# Fitting a minibinder to the CS domain of p23-1

An arginine on a loop, next to strands bearing aromatic side chains, marks this site on the CS domain of Arabidopsis thaliana co-chaperone p23-1. The binder is a helical protein of 69 residues.

Target sequence: SRHPEVKWAETTEKIFLTVVLADTKDTKVNLDPEGVFDFSAKVGPENHVYELKLELADKVNVEESKINIGERSIFCIIEKAEPERWNKLL

Starting binder: MEEYLKELRRIIAEAKNEKAREVGEEMLLDFEEYIEQNPPDLSDPEAVRRTFEEAREMMEAMIERAEQQ

A model of the two together, with the target as the first chain:
Amino acid sequence: SRHPEVKWAETTEKIFLTVVLADTKDTKVNLDPEGVFDFSAKVGPENHVYELKLELADKVNVEESKINIGERSIFCIIEKAEPERWNKLL
Amino acid sequence: MEEYLKELRRIIAEAKNEKAREVGEEMLLDFEEYIEQNPPDLSDPEAVRRTFEEAREMMEAMIERAEQQ
């Protein structure tokens, strides 16, 4: 499978995460409280598979997090379980 | 709604370099799509405000990170 580009930023309270991949099909996104982010999708008429698994630096609040599967990208607003700067994604 | 979008465009215009402005512009396009698909209740000013405050927070963080790269 292929590995999509990811962009991210943080505040004390949140991780903003964008999977740079347009026009996805069969898109699956999962985030667990331990900070494991699982992504898969298909792109194009040949259904090329894109996969991504990230083990984020610390625990997250899944219930307060938002995941948007858009035509341009998949962007996520992930709430940290504890408000603190990570200074790293993973 | 127009006033909030103008604020996001101002933040993009004030980015310190071209790479960061491009990041902000791409994020604004994503946000506009999100609003079209998930419009806030326009009769609820607090819902509208929360939506744009979160978008502004995201944009500022993404731009700041892009400026550091």
């Amino acid at each position: 499978s292929r590995h999509p580009e990811v962009k991210w930023a943080e505040t004390t309270e949140k991780i903003f995460l964008t999977v740079v991949l347009a026009d996805t099909k069969d898109t699956k996104v999962n985030l667990d409280p331990e900070g494991v982010f699982d992504f898969s999708a298909k792109v194009g008429p040949e259904n090329h598979v894109y996969e991504l698994k990230l083990e984020l630096a610390d625990k997250v609040n899944v219930e307060e997090s938002k995941i948007n599967i858009g035509e341009r990208s998949i962007f996520c607003i992930i709430e940290k379980a504890e408000p603190e700067r990570w200074n790293k994604l993973l | 709604m127009e006033e909030y979008l103008k604020e996001l465009r101002r933040i993009i215009a004030e980015a310190k370099n071209e790479k960061a402005r491009e990041v902000g512009e791409e994020m604004l396009l994503d946000f506009e799509e999100y609003i079209e698909q998930n419009p806030p209740d326009l009769s609820d000013p607090e819902a509208v405000r929360r939506t744009f405050e979160e978008a502004r927070e995201m944009m500022e963080a993404m731009i700041e990170r892009a400026e550091q790269q």

At the start, the binder's second helix meets that arginine, target Arg72, while its third helix lies across target Trp8, Phe16 and Phe75. Every structure and binding verdict here comes from computation, with no experiment behind it. Each mutant is built from and compared with the best binder so far, called the working design. Changed residues always belong to the binder.

## Mutant 1

Problem: Leu29 rests on target Arg72, Tyr34 on target Asn68 and Phe75, and Glu57 engages target Thr11, Lys14 and Phe16. Is there any binding benefit from serine in place of Leu29, asparagine in place of Tyr34 and tryptophan in place of Glu57?

Solution: None. The set is a large predicted liability, and no reliable bound structure emerges. Giving up packing and a salt bridge together probably loosens both contacting helices.

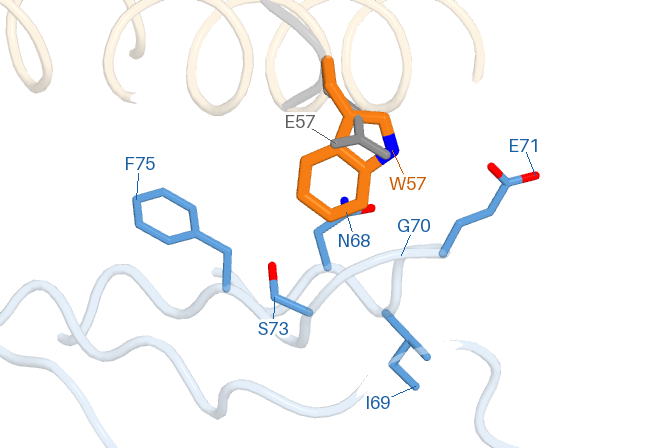
Tryptophan (orange) in place of Glu57 (gray), with the old binder overlaid on the new pose and target residues, including Asn68, Glu71 and Phe75, in blue. Here and below, any dashes link polar atoms that lie close in one sampled model; the text goes by what most predictions agree on, which may be fewer bonds.

## Mutant 2

Problem: Would serine in place of Asn17, alanine in place of Met27 and tyrosine in place of Phe52 help or hurt? None of the old residues steadily touches the target.

Solution: They help greatly in the prediction, and this becomes the working design. The new residues make no steady contact either, but binder Asp30 gains a salt bridge to target Lys7, and binder Phe31 and Tyr34 reach target Phe75 and Ile77, respectively. The second helix may settle more closely.

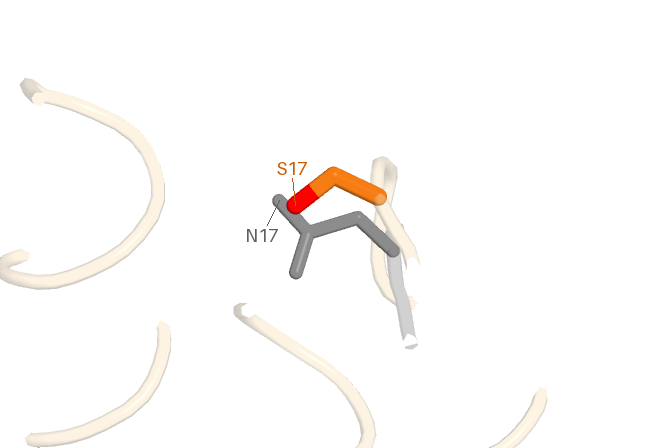
Serine in place of Asn17, with no target residue near enough to draw.

## Mutant 3

Problem: Leu29 and Glu33 hold the target's Arg72 loop, Tyr34 covers target Asn68, Phe75 and Ile77, and Arg65 hydrogen-bonds to the backbone of target Trp8. Is binding up, down or flat with arginine in place of Leu29, threonine in place of Tyr34 and tyrosine in place of both Glu33 and Arg65?

Solution: Predicted binding is far down, with no trustworthy placement of the binder. Lost backbone hydrogen bonds and a positive charge beside target Arg72 are plausible causes.

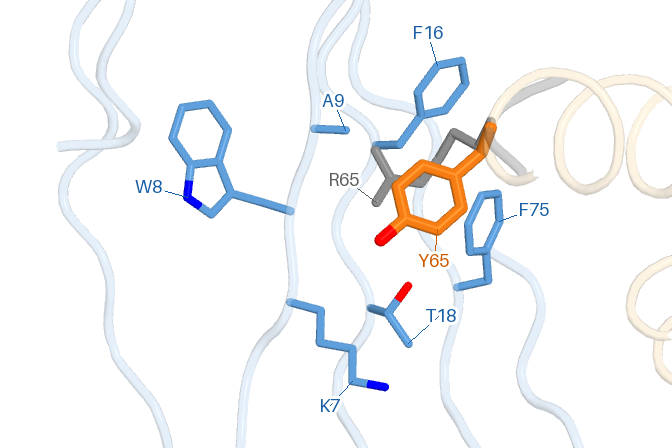
Tyrosine in place of Arg65 near target Trp8, Ala9 and Phe16, with the old binder overlaid on the new pose.

## Mutant 4

Problem: Is affinity expected to increase with glycine in place of Lys16, aspartate in place of Leu29, phenylalanine in place of Ala55 and alanine in place of Arg65? Only Leu29, against target Arg72, and Arg65, against target Trp8 and Ala9, have steady contacts.

Solution: No; a large decrease is expected. Binder Phe55 reaches target Phe16, Phe75 and Ile77, but positions 29 and 65 disengage, and target Arg72 loses its salt bridges to binder Glu26 and Asp30. The added aromatic contact apparently cannot offset these losses.

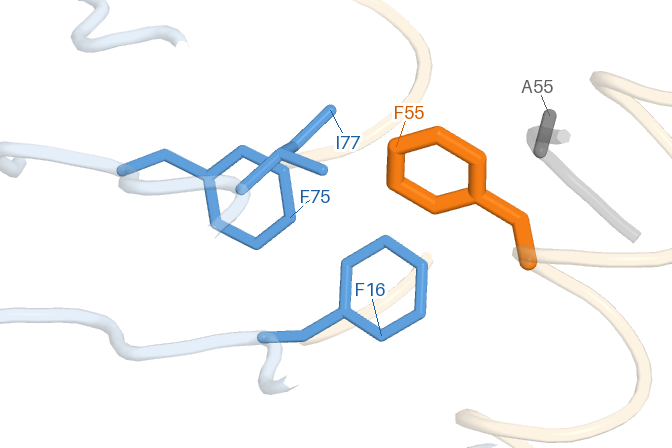
Phenylalanine in place of Ala55, beside target Phe16, Phe75 and Ile77.

## Mutant 5

Problem: Glu26 and Leu29 engage target Arg72, Glu54 meets target Lys14 and Ile77, and Met58 lies on target Phe16 and Phe75. What is the verdict on glutamine in place of Glu26, tryptophan in place of Leu29, tyrosine in place of Glu54 and lysine in place of Met58?

Solution: Severely detrimental, as computed, and the bound arrangement is uncertain. Removing salt bridges while putting a charge against a hydrophobic patch is probably costly.

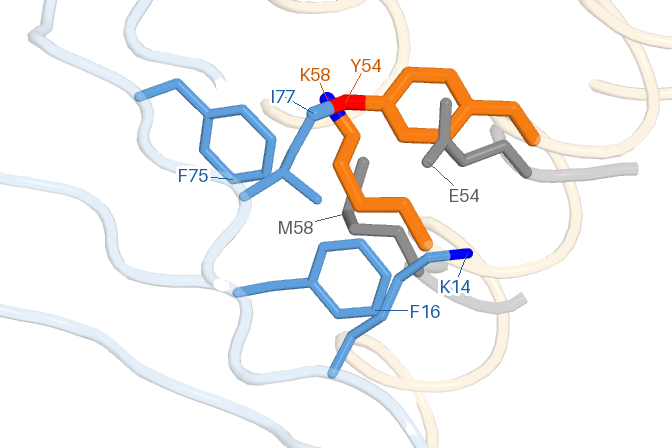
Tyrosine in place of Glu54 and lysine in place of Met58, with target Lys14, Phe16, Phe75 and Ile77.

## Mutant 6

Problem: Does binding benefit from alanine in place of both Val23 and Thr51, plus asparagine in place of Gln37? Only Gln37 has a steady contact, a hydrogen bond to target Asn68.

Solution: No, the set is a predicted liability. Asn37 keeps that bond, but binder Asp30 leaves target Lys7 and binder Tyr34 leaves target Ile77. A small shift of the helices may be responsible.

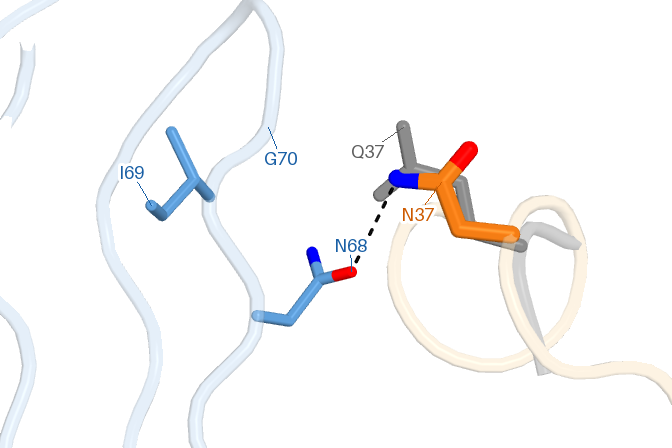
Asparagine in place of Gln37, near target Asn68, Ile69 and Gly70.

## Mutant 7

Problem: Would asparagine in place of Gln37 help or hurt alongside glutamate in place of Arg10, glycine in place of Ala55 and leucine in place of Met59? Again, only Gln37 steadily touches the target, at Asn68.

Solution: The combination is predicted to help and becomes the working design. Asn37 both hydrogen-bonds to target Asn68 and nestles against it, while binder Glu26 adds a backbone hydrogen bond with target Arg72. The fit may be snugger, though no single change earns the credit. The bridge to target Lys7 disappears here too, so it seems dispensable.

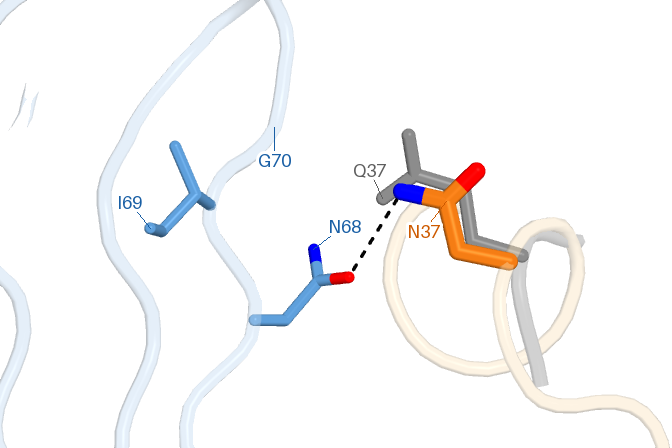
Asparagine in place of Gln37, beside target Asn68, Ile69 and Gly70.

## Mutant 8

Problem: Glu26 and Leu29 hold target Arg72, Asn38 hydrogen-bonds to target Asn68, and Ala61 grazes target Ala9 through Thr11. Is binding up, down or flat with glycine in place of Glu26, tryptophan in place of Leu29, leucine in place of Asn38 and histidine in place of Ala61?

Solution: Sharply down, in the model. His61 bonds to the backbone of target Glu10, Leu38 meets target Lys66 and Trp29 stays on target Arg72. Losing the Glu26 salt bridge and the Asn38 hydrogen bond probably outweighs these contacts, and glycine may weaken the helix.

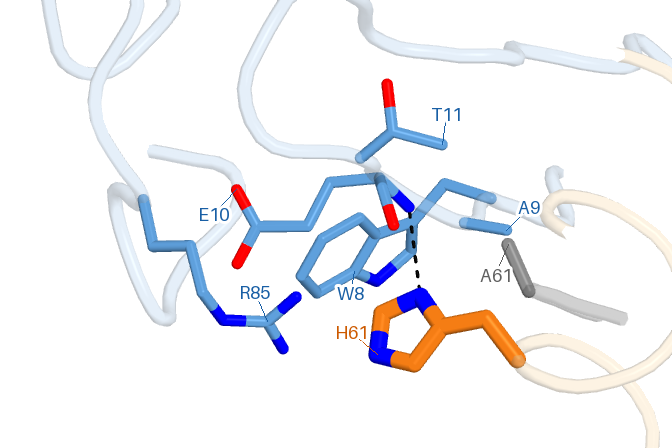
Histidine in place of Ala61, near target Ala9, Glu10 and Thr11.

## Mutant 9

Problem: Leu29, Asp30 and Glu33 grip the target's Arg72 loop, and Glu54 pairs with target Lys14. Should affinity increase with glutamine in place of Leu29, proline in place of Asp30, serine in place of Glu33 and tryptophan in place of Glu54?

Solution: No; a steep decrease is expected. Gln29 hydrogen-bonds to target Arg72 and Trp54 lies against target Lys66 and Ile77, but the salt bridges to that arginine vanish, and Ser33 trades the loop backbone for target Asn68. Proline may also distort the second helix.

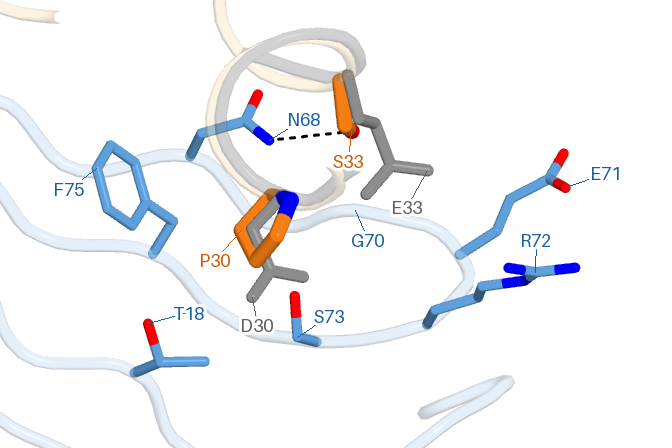
Serine in place of Glu33 and proline in place of Asp30, with target Asn68, Arg72, Ser73 and Phe75.

## Mutant 10

Problem: Pro45 has no steady partner, Glu54 meets target Lys14 and Ile77, and Arg65 meets target Trp8 and Ala9. What is the verdict on glutamate in place of Pro45, aspartate in place of Glu54 and alanine in place of Arg65?

Solution: Detrimental to predicted binding. The shorter Asp54 keeps the salt bridge but misses target Ile77, and Ala65 holds nothing steadily. Side-chain reach probably matters at one or both positions.

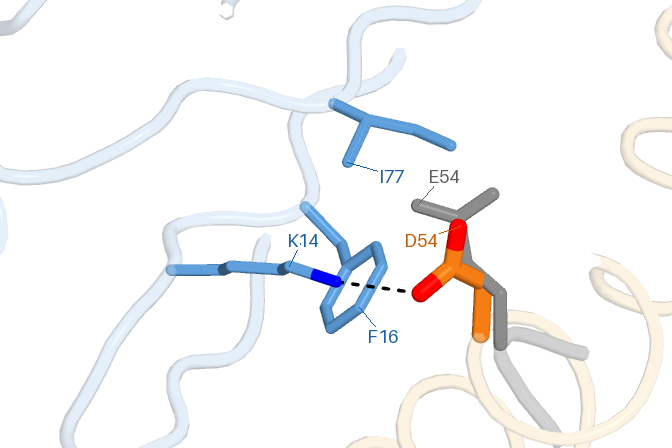
Aspartate in place of Glu54, with target Lys14, Phe16 and Ile77.

## Mutant 11

Problem: Is anything gained from lysine in place of Leu5, asparagine in place of Ser17 and phenylalanine in place of both Tyr52 and Gly55? None of the old residues maintains a target contact.

Solution: No, the modelled penalty is large. Phe55 presses on target Phe75 and Ile77, while binder Phe31 and Tyr34 lose target Phe75. The bulky ring may crowd the second helix off this patch.

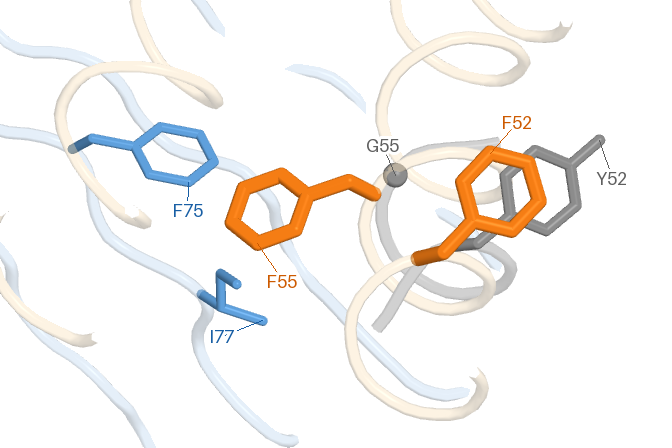
Phenylalanine in place of both Gly55 and Tyr52, with target Phe75 and Ile77.

## Mutant 12

Problem: Would serine in place of Glu14, asparagine in place of Ser17, lysine in place of Arg21 and phenylalanine in place of Tyr52 help or hurt? All the old residues lack steady target contacts.

Solution: Neither, really: predicted binding is about the same, contacts are unchanged, and the working design stays. Since reverting positions 17 and 52 seems harmless, Ala27 is the likeliest contributor in mutant 2, although it is not tested alone.

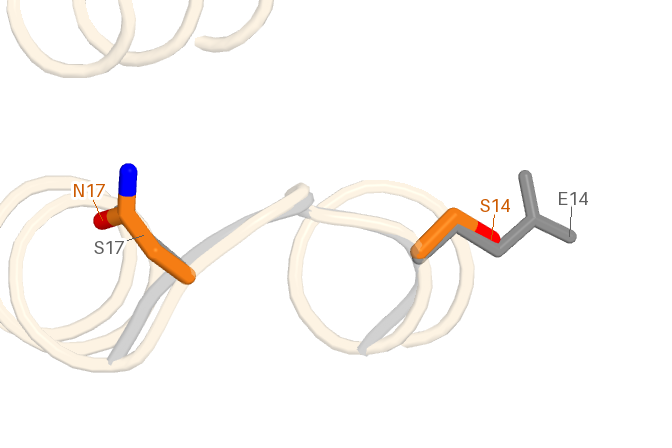
Serine in place of Glu14 and asparagine in place of Ser17, with no target residue close enough to show.

## Mutant 13

Problem: Glu33 bonds to the backbone of target Glu71 and Arg72, while Glu54 and Glu57 pair with target Lys14. Is binding up, down or flat with tyrosine in place of both Glu33 and Glu54, and phenylalanine in place of Glu57?

Solution: Far down, by prediction, with no dependable complex to inspect. Aromatic rings presumably cannot replace the salt bridges and hydrogen bonds of these carboxylates.

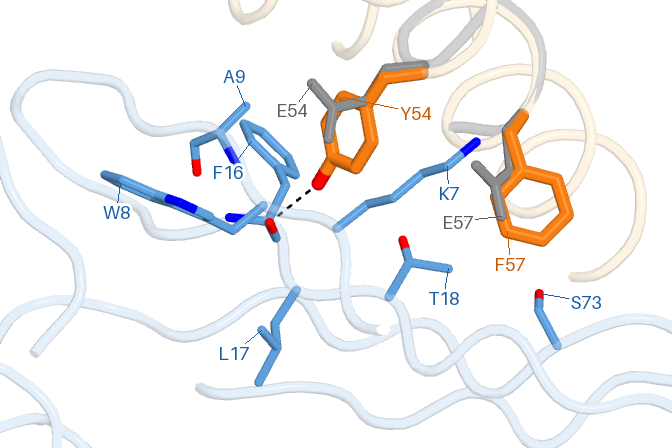
Tyrosine in place of Glu54 and phenylalanine in place of Glu57, with target Lys7, Trp8 and Phe16 and the old binder overlaid on the new pose.

## Mutant 14

Problem: Is affinity expected to rise with lysine in place of Tyr4, arginine in place of Glu25 and isoleucine in place of Leu59? None of the old residues has a lasting target contact.

Solution: No; little difference is expected, and the working design stands. The new residues also stay off the target. Salt bridges gained elsewhere, to target Lys7 and Lys66, may balance reduced packing against target Phe75.

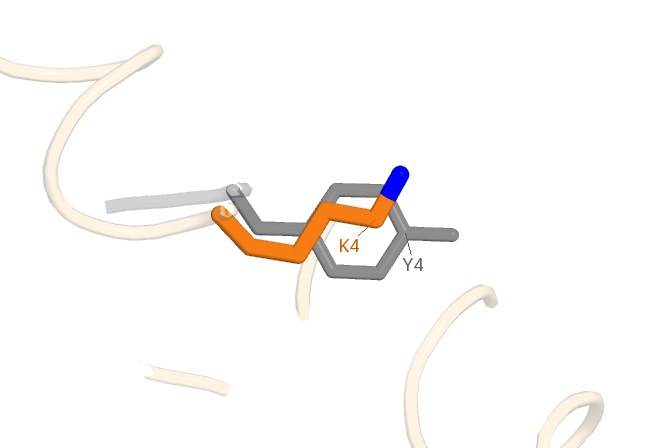
Lysine in place of Tyr4, with no target residue within drawing range.

## Mutant 15

Problem: What is the verdict on lysine in place of Tyr4 with alanine in place of both Val23 and Thr51? None of the old residues consistently meets the target.

Solution: Slightly beneficial in the prediction, so this becomes the working design. No contact is gained, and binder Glu33 stops packing against target Arg72, which leaves the gain unexplained. The same alanines accompany a loss in mutant 6, so context may matter.

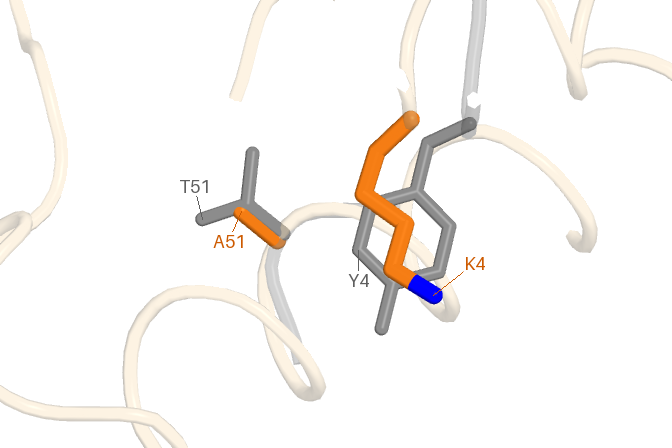
Lysine in place of Tyr4 and alanine in place of Thr51, with no target residue near enough to appear.

## Mutant 16

Problem: Ala27 and Tyr52 lack steady contacts, Met62 lies on target Trp8, Ala9 and Phe16, and Arg65 bonds to the backbone of target Trp8. Is there any benefit from phenylalanine in place of Ala27, Tyr52 and Met62, plus alanine in place of Arg65?

Solution: None; predicted binding falls heavily. Phe27 reaches target Phe75 and Phe62 extends to target Lys7 and Phe75, but Ala65 only brushes the surface and binder Glu26 releases target Arg72. The added bulk may displace the second helix.

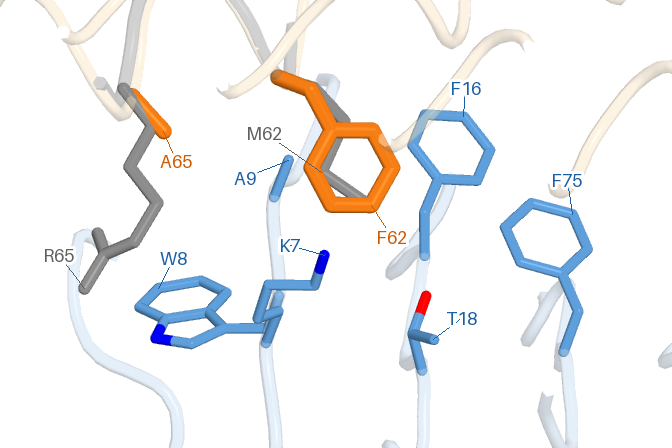
Phenylalanine in place of Met62 and alanine in place of Arg65, with target Trp8, Ala9, Phe16 and Phe75.

## What the target wants

The best design overall is mutant 15, which also carries the changes of mutants 2 and 7. It is predicted to bind far better than the starting binder, with a confidently modelled interface.

Final binder: MEEKLKELREIIAEAKSEKAREAGEEALLDFEEYIENNPPDLSDPEAVRRAYEEGREMLEAMIERAEQQ

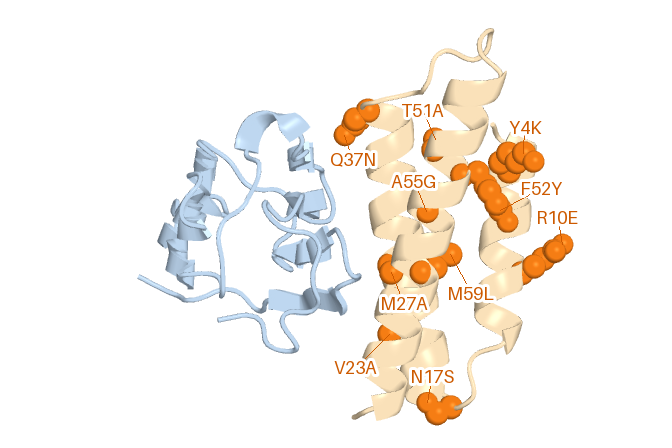
The final complex, with the target pale blue, the binder pale orange and side chains that differ from the start as orange spheres.

The predictions favor acidic side chains facing the target's positive charges: binder Glu26 and Asp30 for target Arg72, and binder Glu54 and Glu57 for target Lys14. They also favor hydrogen-bonding groups, with binder Glu33 on the backbone of the target's Arg72 loop, binder Asn37 and Asn38 on target Asn68, and the long binder Arg65 on the backbone of target Trp8.

For packing, they favor binder Leu29 against target Arg72, the binder's aromatic Phe31 and Tyr34 against target Phe75, and its flexible Met58 and Met62 against target Phe16. Binder positions 27 and 55 fare best small.

Because changes always come in groups, these preferences are inferences. The predictions disfavor stripping the interface acids, shortening Arg65, putting proline in the second helix or charge at position 58, and adding bulky rings to the binding face. Every predicted gain keeps the starting interface residues and adjusts the positions around them.